# Editing a helical minibinder against a DUF4397 domain-containing protein

The target is a DUF4397 domain-containing protein from Neptunitalea, and the sequence used may cover only one domain of it. None of these binders has been made or assayed, so every structure and binding effect here is a prediction.

Target sequence: MKKVLVLIIGVLLSSISCNSDDSGTSRVEIRVHNTSDYTYSNIYMDVATGNKSYGDLEPDGYSDYKVLNLAYNIAYIQLEIDGETYYMQPIDYDSEEPLSGGTYTYDIDASDDTTDAYGRLSLTVVSDDE

Starting design: PSLKEAFEELYRIFEKIEEEDISDEERRRLIEEYIEVMEVIKDLLYEHPRLASIVSRLIDMLKDQLEKDAESGKRMARNVNADMEQIEKKLQ

Predicted complex (target, then binder):
């Protein structure tokens, strides 16, 4: 009697606690790393499922991590260098696959050529979990 | 106008924006014309909603920079024109 009752309660509690939302989203934590020789101001990033402001970063500086639901190897990036606005706008998202869940560093570089017709900024996404 | 004709007009205006011997007032007017053609292109992209959304963001950014000053508008127009070229390439 008591052993059977305990097993029934244990099964019911396990069943109640087993429900999780299957949203199909991979949670990621993203920080920014300024790999350039320039100070970045007002760093803004849009990863299609959300946007974050990362503030200001000195050369070789790292931001705090911020949580996002989904991200890719490409992102919209906007920032300022010496009071001038620079941006990077991805055009082709259709060939990109979502990043797996985990922690990532977005290395944002800036070239010395301020007249670059394709923009000054470049992005490399690095997994921090490897 | 067709999408091809709109892109061709966009690039003709851009070449005028880049001319050295124009006033800030004329450059501002040309950038405003450039933006008007971008609006036409955005509307012609009704079958490509993501590209239309990108063009809309580029329009807003170019307007904001032009309101700052004509030189900021000119600098931003170079980057925007490069992105518009990439958008045209993707459509082909």
């Amino acid at each position: 009697m008591k052993k059977v009752l305990v097993l029934i309660i244990g099964v019911l509690l396990s069943s109640i606690s087993c429900n999780s939302d299957d949203s199909g989203t991979s949670r990621v934590e993203i920080r920014v790393h300024n790999t350039s020789d320039y100070t970045y101001s007002n760093i803004y990033m849009d990863v299609a499922t959300g946007n974050k402001s990362y503030g200001d970063l000195e050369p070789d500086g790292y931001s705090d991590y911020k949580v996002l639901n989904l991200a890719y190897n490409i992102a919209y990036i906007q920032l300022e260098i010496d009071g001038e606005t620079y941006y990077m706008q991805p055009i082709d998202y259709d060939s990109e696959e979502p990043l797996s869940g985990g922690t990532y560093t977005y290395d944002i570089d800036a070239s010395d050529d301020t007249t670059d017709a394709y923009g000054r900024l470049s992005l490399t996404v690095v997994s921090d979990d490897e | 106008p067709s999408l091809k004709e709109a892109f061709e007009e966009l690039y003709r205006i851009f070449e005028k924006i880049e001319e050295e011997d124009i006033s800030d007032e004329e450059r501002r007017r040309l950038i405003e014309e450039y933006i008007e053609v971008m609006e036409v292109i955005k509307d012609l992209l009704y079958e490509h909603p993501r590209l239309a959304s990108i063009v809309s963001r580029l329009i807003d950014m170019l307007k904001d920079q032009l309101e700052k000053d004509a030189e900021s508008g000119k600098r931003m127009a170079r980057n925007v024109n490069a992105d518009m070229e990439q958008i045209e390439k993707k459509l082909q």

The 92-residue binder rests its third and fourth helices on the target's strands and adjoining loops. Binder residues Leu58, Met61, Met76, Asn79, Val80 and Asp83 gather around the target's Tyr87, while Ile54 and Ile87 lie against its Ile91. Salt bridges link binder Arg57, Arg75 and Lys90 to target Asp46, Glu84 and Asp92, respectively.

Each variant is built on, and compared with, the working design, meaning the best one so far. Edits always refer to binder positions.

## N79Y and D83I

In helix 4, Asp83 and the backbone of Asn79 hydrogen-bond to the target's Tyr87, and both residues pack against it. With tyrosine and isoleucine in their places, predicted affinity is much lower.

Tyr79 meets target Tyr87 and Tyr118, and Ile83 meets Gln89, but the hydrogen bonds disappear. The binder shifts, losing its Leu58 packing and the Arg75 salt bridge. Leaving Tyr87 without those polar partners may be costly, though the edits cannot be judged separately.

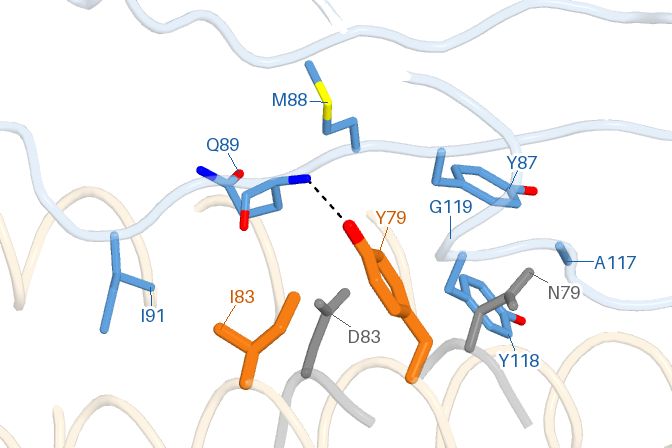
N79Y and D83I near target Tyr87, Gln89 and Tyr118, with old side chains gray, new ones orange and target residues blue. Dashes in these pictures mark polar contacts in a single prediction; the text counts only contacts that most of the models share.

## M61Q

Met61, in helix 3, lies against the target's Tyr76 and Tyr87. Swapping it for glutamine is computed to be strongly unfavorable.

Gln61 hydrogen-bonds to target Tyr76 and Gln78 but gives up the packing on both rings. Nonpolar cover for this aromatic surface appears to be worth more than the new bonds.

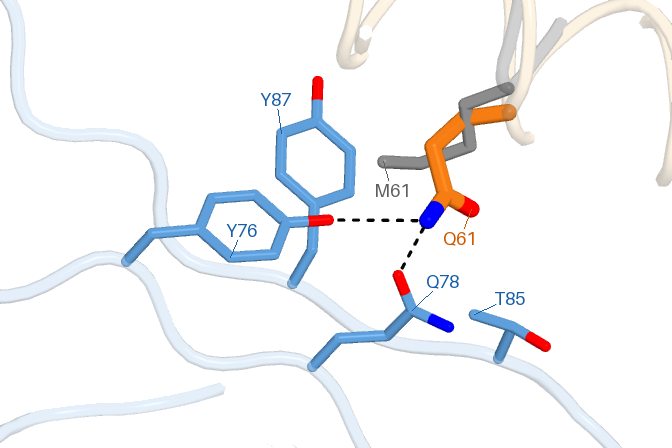
M61Q beside target Tyr76, Gln78 and Tyr87.

## Q65E

One turn along helix 3, Gln65 only grazes the target's Thr85. Predicted affinity decreases when it becomes glutamate.

Glu65 gains a hydrogen bond to Thr85, yet brings a negative charge close to target Glu84. Repulsion probably outweighs the bond.

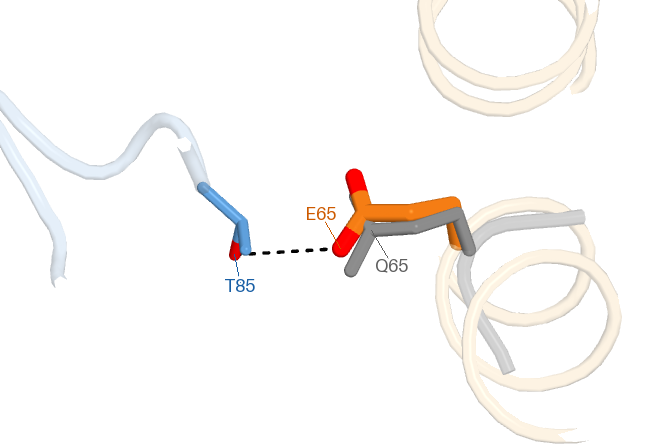
Q65E next to target Thr85.

## R57D and S72R

Arg57 in helix 3 pairs with the target's Asp46, packs against Tyr76 and hydrogen-bonds to Gln89. Ser72 in helix 4 just brushes target Glu84. Changing them to aspartate and arginine is predicted to be harmful.

The binder moves, and Asp57 retains only a faint contact with target Val4, while Arg72 bonds to the backbone of Gly83. Reversing the charge that faced Asp46 is a plausible cause, although the edit at 72 may contribute.

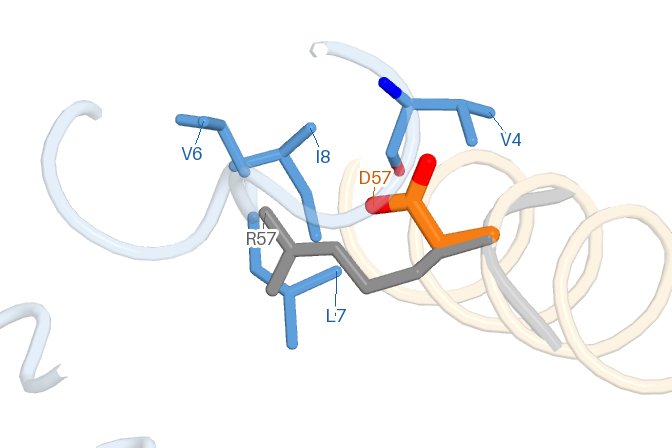
R57D near target Val4, Val6, Leu7 and Ile8, with the old binder overlaid on the new pose.

## D83W

This variant puts tryptophan in place of Asp83, which hydrogen-bonds to and packs against the target's Tyr87. Predicted affinity drops sharply.

No reliable binding arrangement emerges, so new contacts cannot be described. The bulky ring may not fit here, and it cannot accept a hydrogen bond as the carboxylate does.

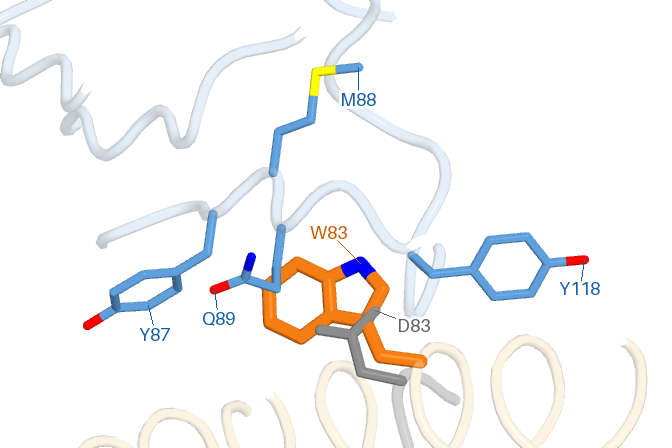
D83W among target Tyr87, Gln89 and Tyr118.

## L58R

Leu58 in helix 3 rests on the target's Tyr87. Arginine at this position is predicted to be very harmful.

Arg58 instead lies against target Gln89 and Tyr118. The binder is displaced, breaking Arg57's hydrogen bond to Gln89 and Arg75's salt bridge to Glu84. A long, charged side chain seems poorly suited to the nonpolar spot that leucine fills.

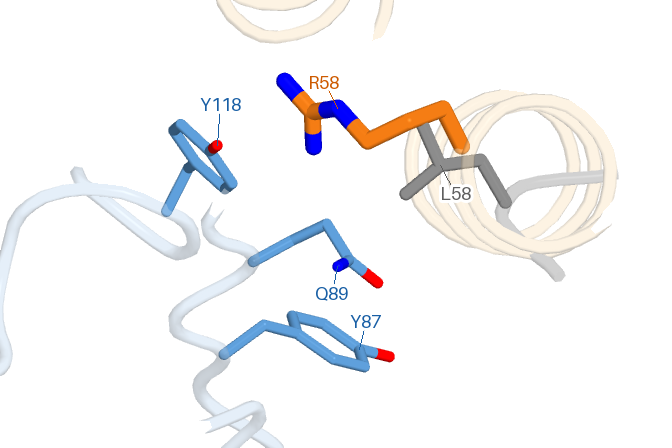
L58R with target Tyr87, Gln89 and Tyr118.

## E88F

Glu88, in helix 4, has no lasting contact with the target. Replacing it with phenylalanine is computed to be favorable, and E88F enters the working design.

Phe88 makes no lasting contact either, and Arg75 stops packing against target Glu84, so the contacts do not explain the gain. Removing a negative charge or altering the binder's own packing might matter.

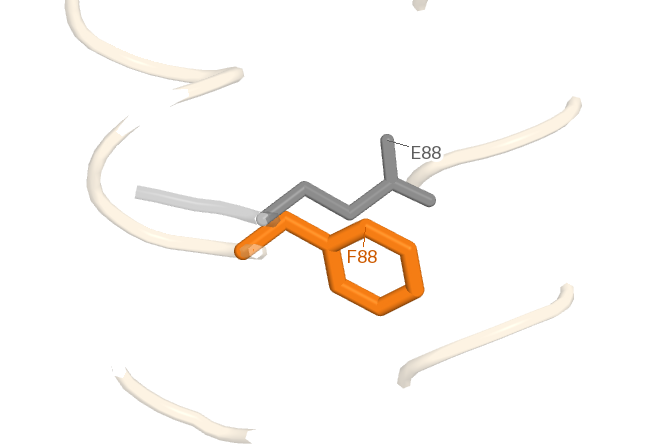
E88F, with no target residue close enough to draw.

## M61L and Q65N

In the working design, Met61 packs against the target's Tyr87 and Gln65 lightly touches Thr85. With leucine and asparagine at these helix 3 positions, predicted affinity is higher. Both edits are carried forward.

Leu61 and Asn65 make the same contacts as their predecessors. Leucine preserves the nonpolar character that glutamine lacked at 61 and is less flexible than methionine, which could help, but neither edit can be credited alone.

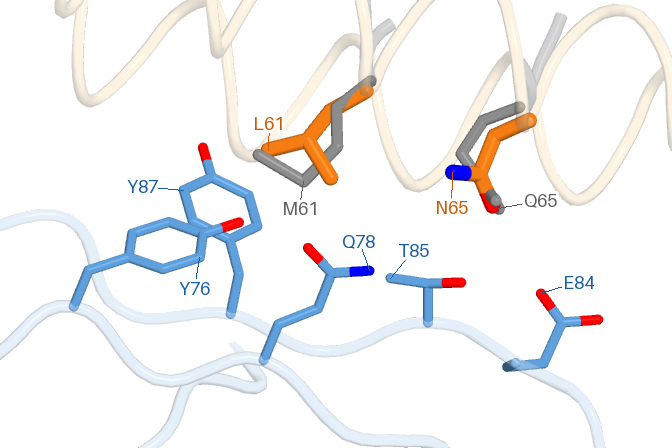
M61L and Q65N near target Tyr76, Thr85 and Tyr87.

## I54F and K90N

Ile54 in helix 3 packs against the target's Gln89 and Ile91, and Lys90 in helix 4 now forms salt bridges with Asp92 and Asp94. Introducing phenylalanine and asparagine greatly lowers predicted affinity.

The complex has no dependable modelled arrangement. Phenylalanine may crowd its neighbors, and neutral asparagine cannot form salt bridges, so either edit or both could be responsible.

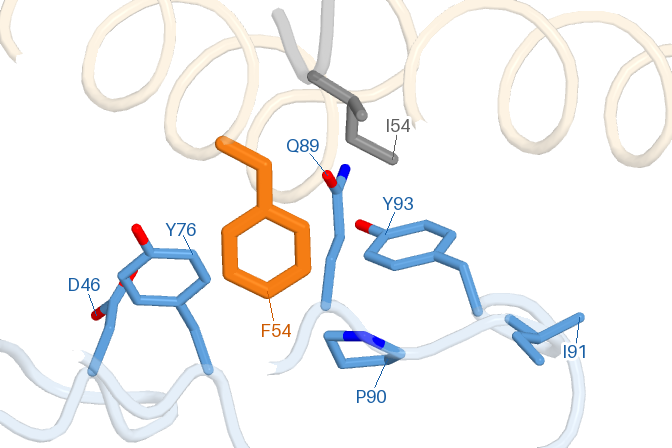
I54F near target Gln89, Ile91 and Tyr93.

## R57H

Here histidine alone replaces Arg57, the partner of target Asp46, Tyr76 and Gln89. The edit is computed to be highly unfavorable.

His57 packs against and hydrogen-bonds to Tyr76 but no longer engages Asp46 or Gln89. Binder Lys90 also loses its bridge to Asp94. Histidine is shorter and mostly uncharged, which suggests that this position needs arginine's reach and positive charge.

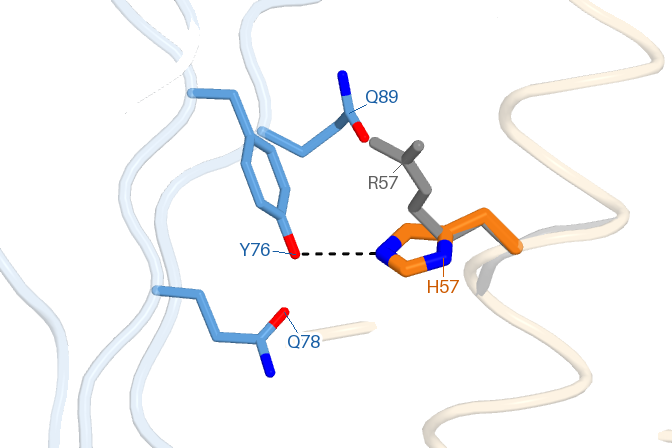
R57H beside target Tyr76, Gln78 and Gln89, with the old binder overlaid on the new pose.

## N79F

Asn79 packs against the target's Tyr87 and hydrogen-bonds to it through the binder's backbone. Changing it to phenylalanine leaves predicted affinity about the same, and the working design keeps asparagine.

Phe79 preserves both interactions and adds packing and a backbone hydrogen bond with target Arg120, to no evident benefit. A ring is tolerated here, hinting that D83I was the more damaging half of the earlier pair, although tyrosine was never tried alone.

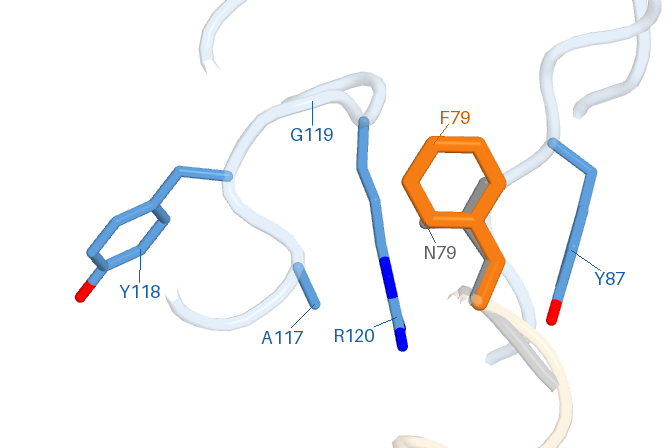
N79F near target Tyr87 and Arg120.

## R57I and M76W

Isoleucine replaces Arg57, which contacts target Asp46, Tyr76 and Gln89, and tryptophan replaces Met76, which packs from helix 4 against Thr85 and Tyr87. Predicted affinity is far lower.

The binder finds no convincing placement. Losing the salt bridge would fit the other results at 57, so this variant says little about tryptophan at 76.

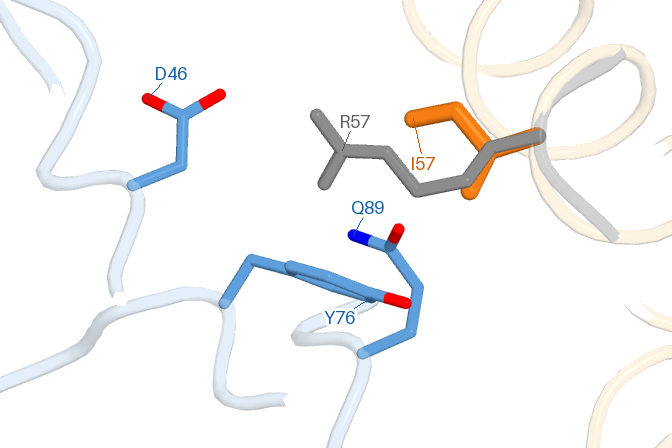
R57I near target Asp46, Tyr76 and Gln89, with the variant overlaid on the earlier design's pose.

## R50N and E67D

In helix 3, Arg50 leans on the target's Tyr93, while Glu67 has no persistent target contact. Asparagine and aspartate at these positions are predicted to be harmless, but offer no advantage and are not kept.

Neither new residue steadily touches the target. Binder Ile54 picks up packing against Tyr93, perhaps making up for the lost arginine.

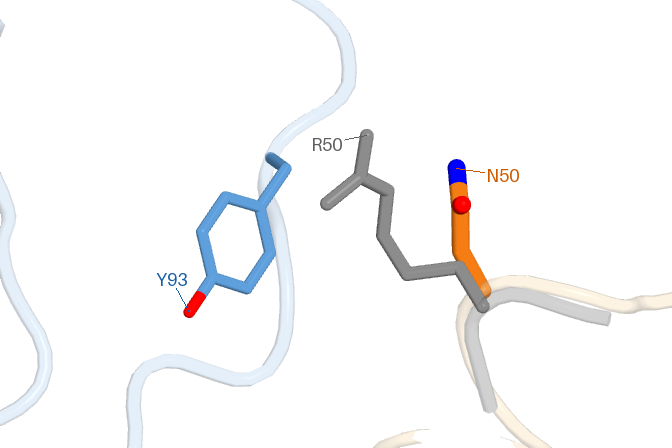
R50N beside target Tyr93.

## R57G and L61F

This variant removes the Arg57 side chain that spans target Asp46, Tyr76 and Gln89, and exchanges Leu61, against Tyr87, for phenylalanine. Predicted affinity decreases steeply.

No trustworthy pose is found. Glycine cannot supply arginine's interactions and tends to destabilize helices. That could be explanation enough, leaving the effect of phenylalanine at 61 unknown.

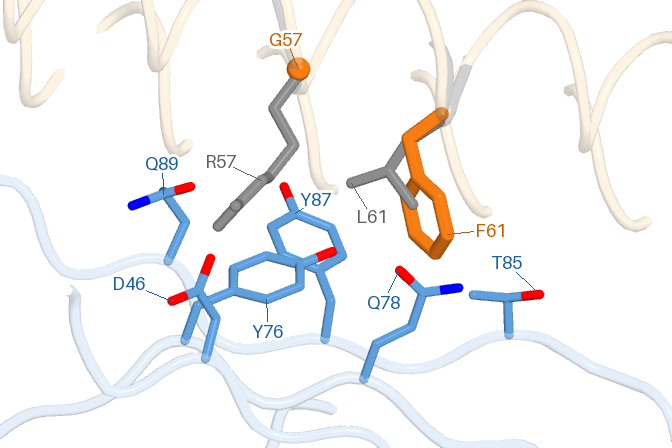
R57G and L61F near target Asp46, Tyr76, Tyr87 and Gln89, with the variant overlaid on the earlier design's pose.

## L51M

Leu51, in helix 3, makes only glancing contact with the target's Ile91. With methionine there, predicted affinity is essentially unchanged, so leucine stays.

Met51 does pack against Ile91. Binder Ile54 and Ile87 already cover that residue, so further contact may add little.

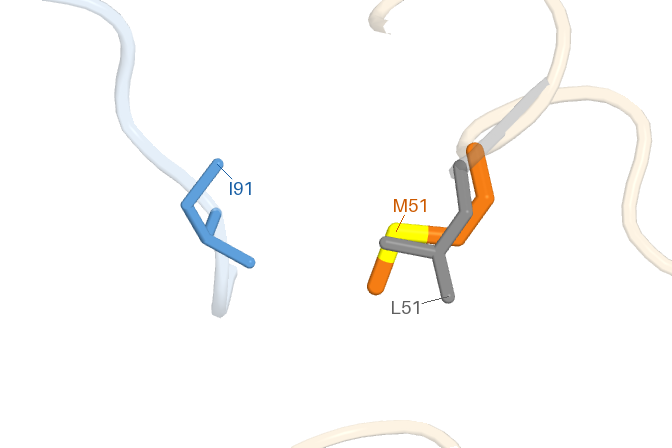
L51M next to target Ile91.

## N79Q

Asn79, with its packing and backbone hydrogen bond to the target's Tyr87, is now lengthened to glutamine. Predicted affinity increases, and N79Q joins the working design.

Gln79 keeps those interactions, adds a hydrogen bond to the backbone of Tyr87 and packs against target Gly119. Elsewhere, binder Arg78 bonds to the backbone of Thr115, and Val80 packs against Tyr87. The extra methylene probably lets the amide reach the strand's backbone, making a bond that asparagine does not form and phenylalanine's ring cannot.

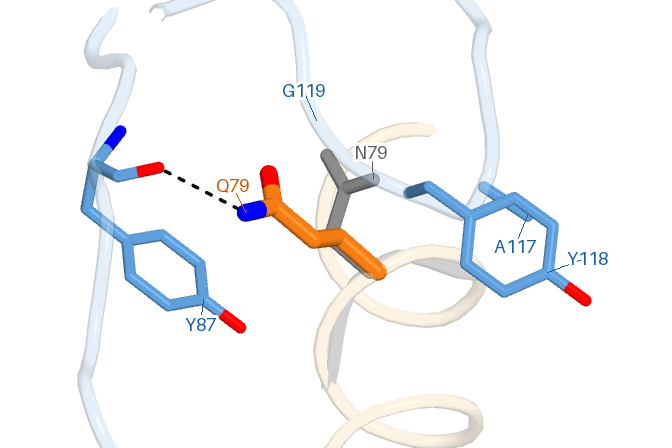
N79Q near target Tyr87 and Gly119, with the old binder overlaid on the new pose.

## Q86L

Gln86 in helix 4 scarcely reaches the target's Ile91. Leucine here is computed to be roughly neutral and is not adopted.

Leu86 packs against Ile91. As with Met51, extra nonpolar contact at this already covered spot seems to bring little.

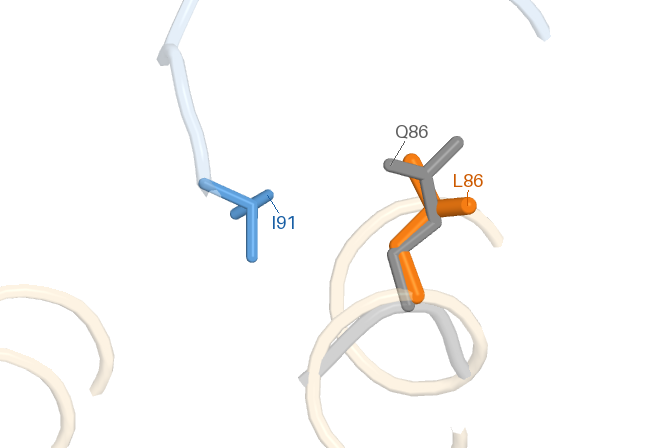
Q86L beside target Ile91.

## E36N

Glu36 sits in helix 2 and makes no sustained contact with the target. Converting it to asparagine hardly moves predicted affinity, and the edit is set aside.

Asn36 is equally uninvolved. This also shows that removing a negative charge from the binder is not automatically predicted to help.

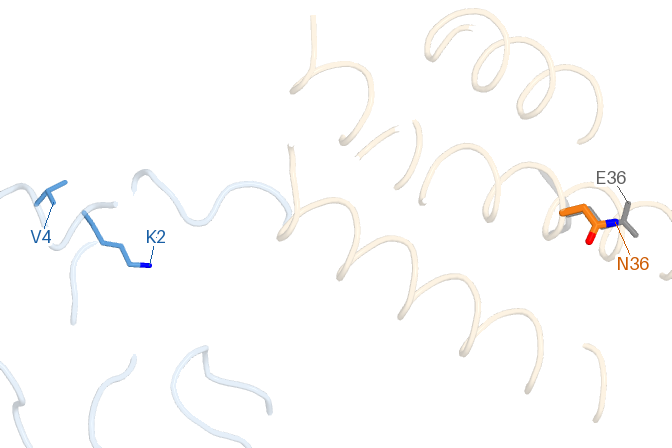
E36N with target Lys2 and Val4.

## L61E

Leu61, packed against the target's Tyr87, becomes glutamate. The edit is predicted to be harmful.

Glu61 hydrogen-bonds to target Tyr76 and Gln78 but abandons the packing, and binder Gln79 loses the bond from its own backbone to Tyr87. This echoes M61Q and supports the inference that hydrogen bonds at 61 do not repay the lost nonpolar contact.

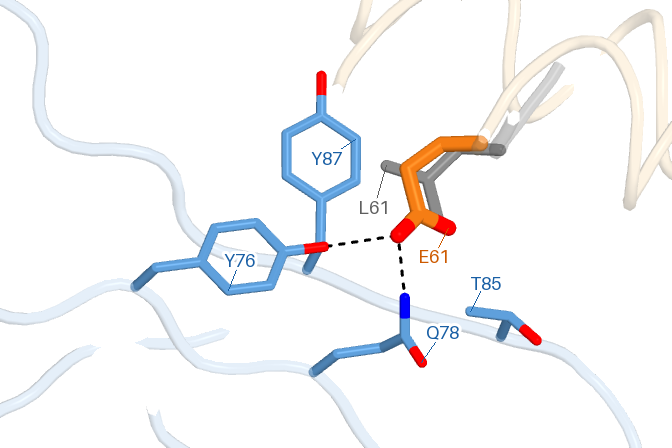
L61E among target Tyr76, Gln78 and Tyr87.

## The resulting design

The best design overall carries M61L, Q65N, N79Q and E88F. Its predicted affinity is much higher than that of the starting design, and its interface is modelled with confidence.

Final design: PSLKEAFEELYRIFEKIEEEDISDEERRRLIEEYIEVMEVIKDLLYEHPRLASIVSRLIDLLKDNLEKDAESGKRMARQVNADMEQIFKKLQ

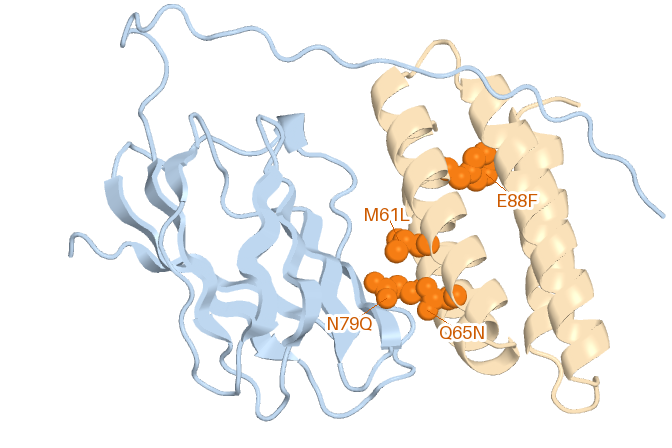
The whole final complex, with the target pale blue, the binder pale orange and side chains that differ from the start as orange spheres.

## What this target wants from a binder

The predictions favor an interface centered on the target's Tyr87. Binder positions 58, 61, 76 and 80 supply nonpolar packing, with leucine at both 58 and 61 in the best design. Polar partners complete the site: aspartate at 83, and glutamine at 79 to reach the target's backbone.

They also favor arginine at binder position 57, bridging target Asp46, Tyr76 and Gln89. Every variant that replaces it has lower predicted affinity. Binder Arg75 and Lys68 pair with target Glu84, and Lys90 with Asp92, while Ile54 and Ile87 cover Ile91, though these positions are not tested individually. Phenylalanine at 88 is favored for reasons the contacts leave open.

The predictions argue against polar or charged side chains at binder positions 58 and 61, tryptophan at 83, and a negative charge at 65 near target Glu84. Extra packing on target Ile91 brings no computed gain, and new hydrogen bonds are favored only where the packing around Tyr87 survives and no charge clash comes with them.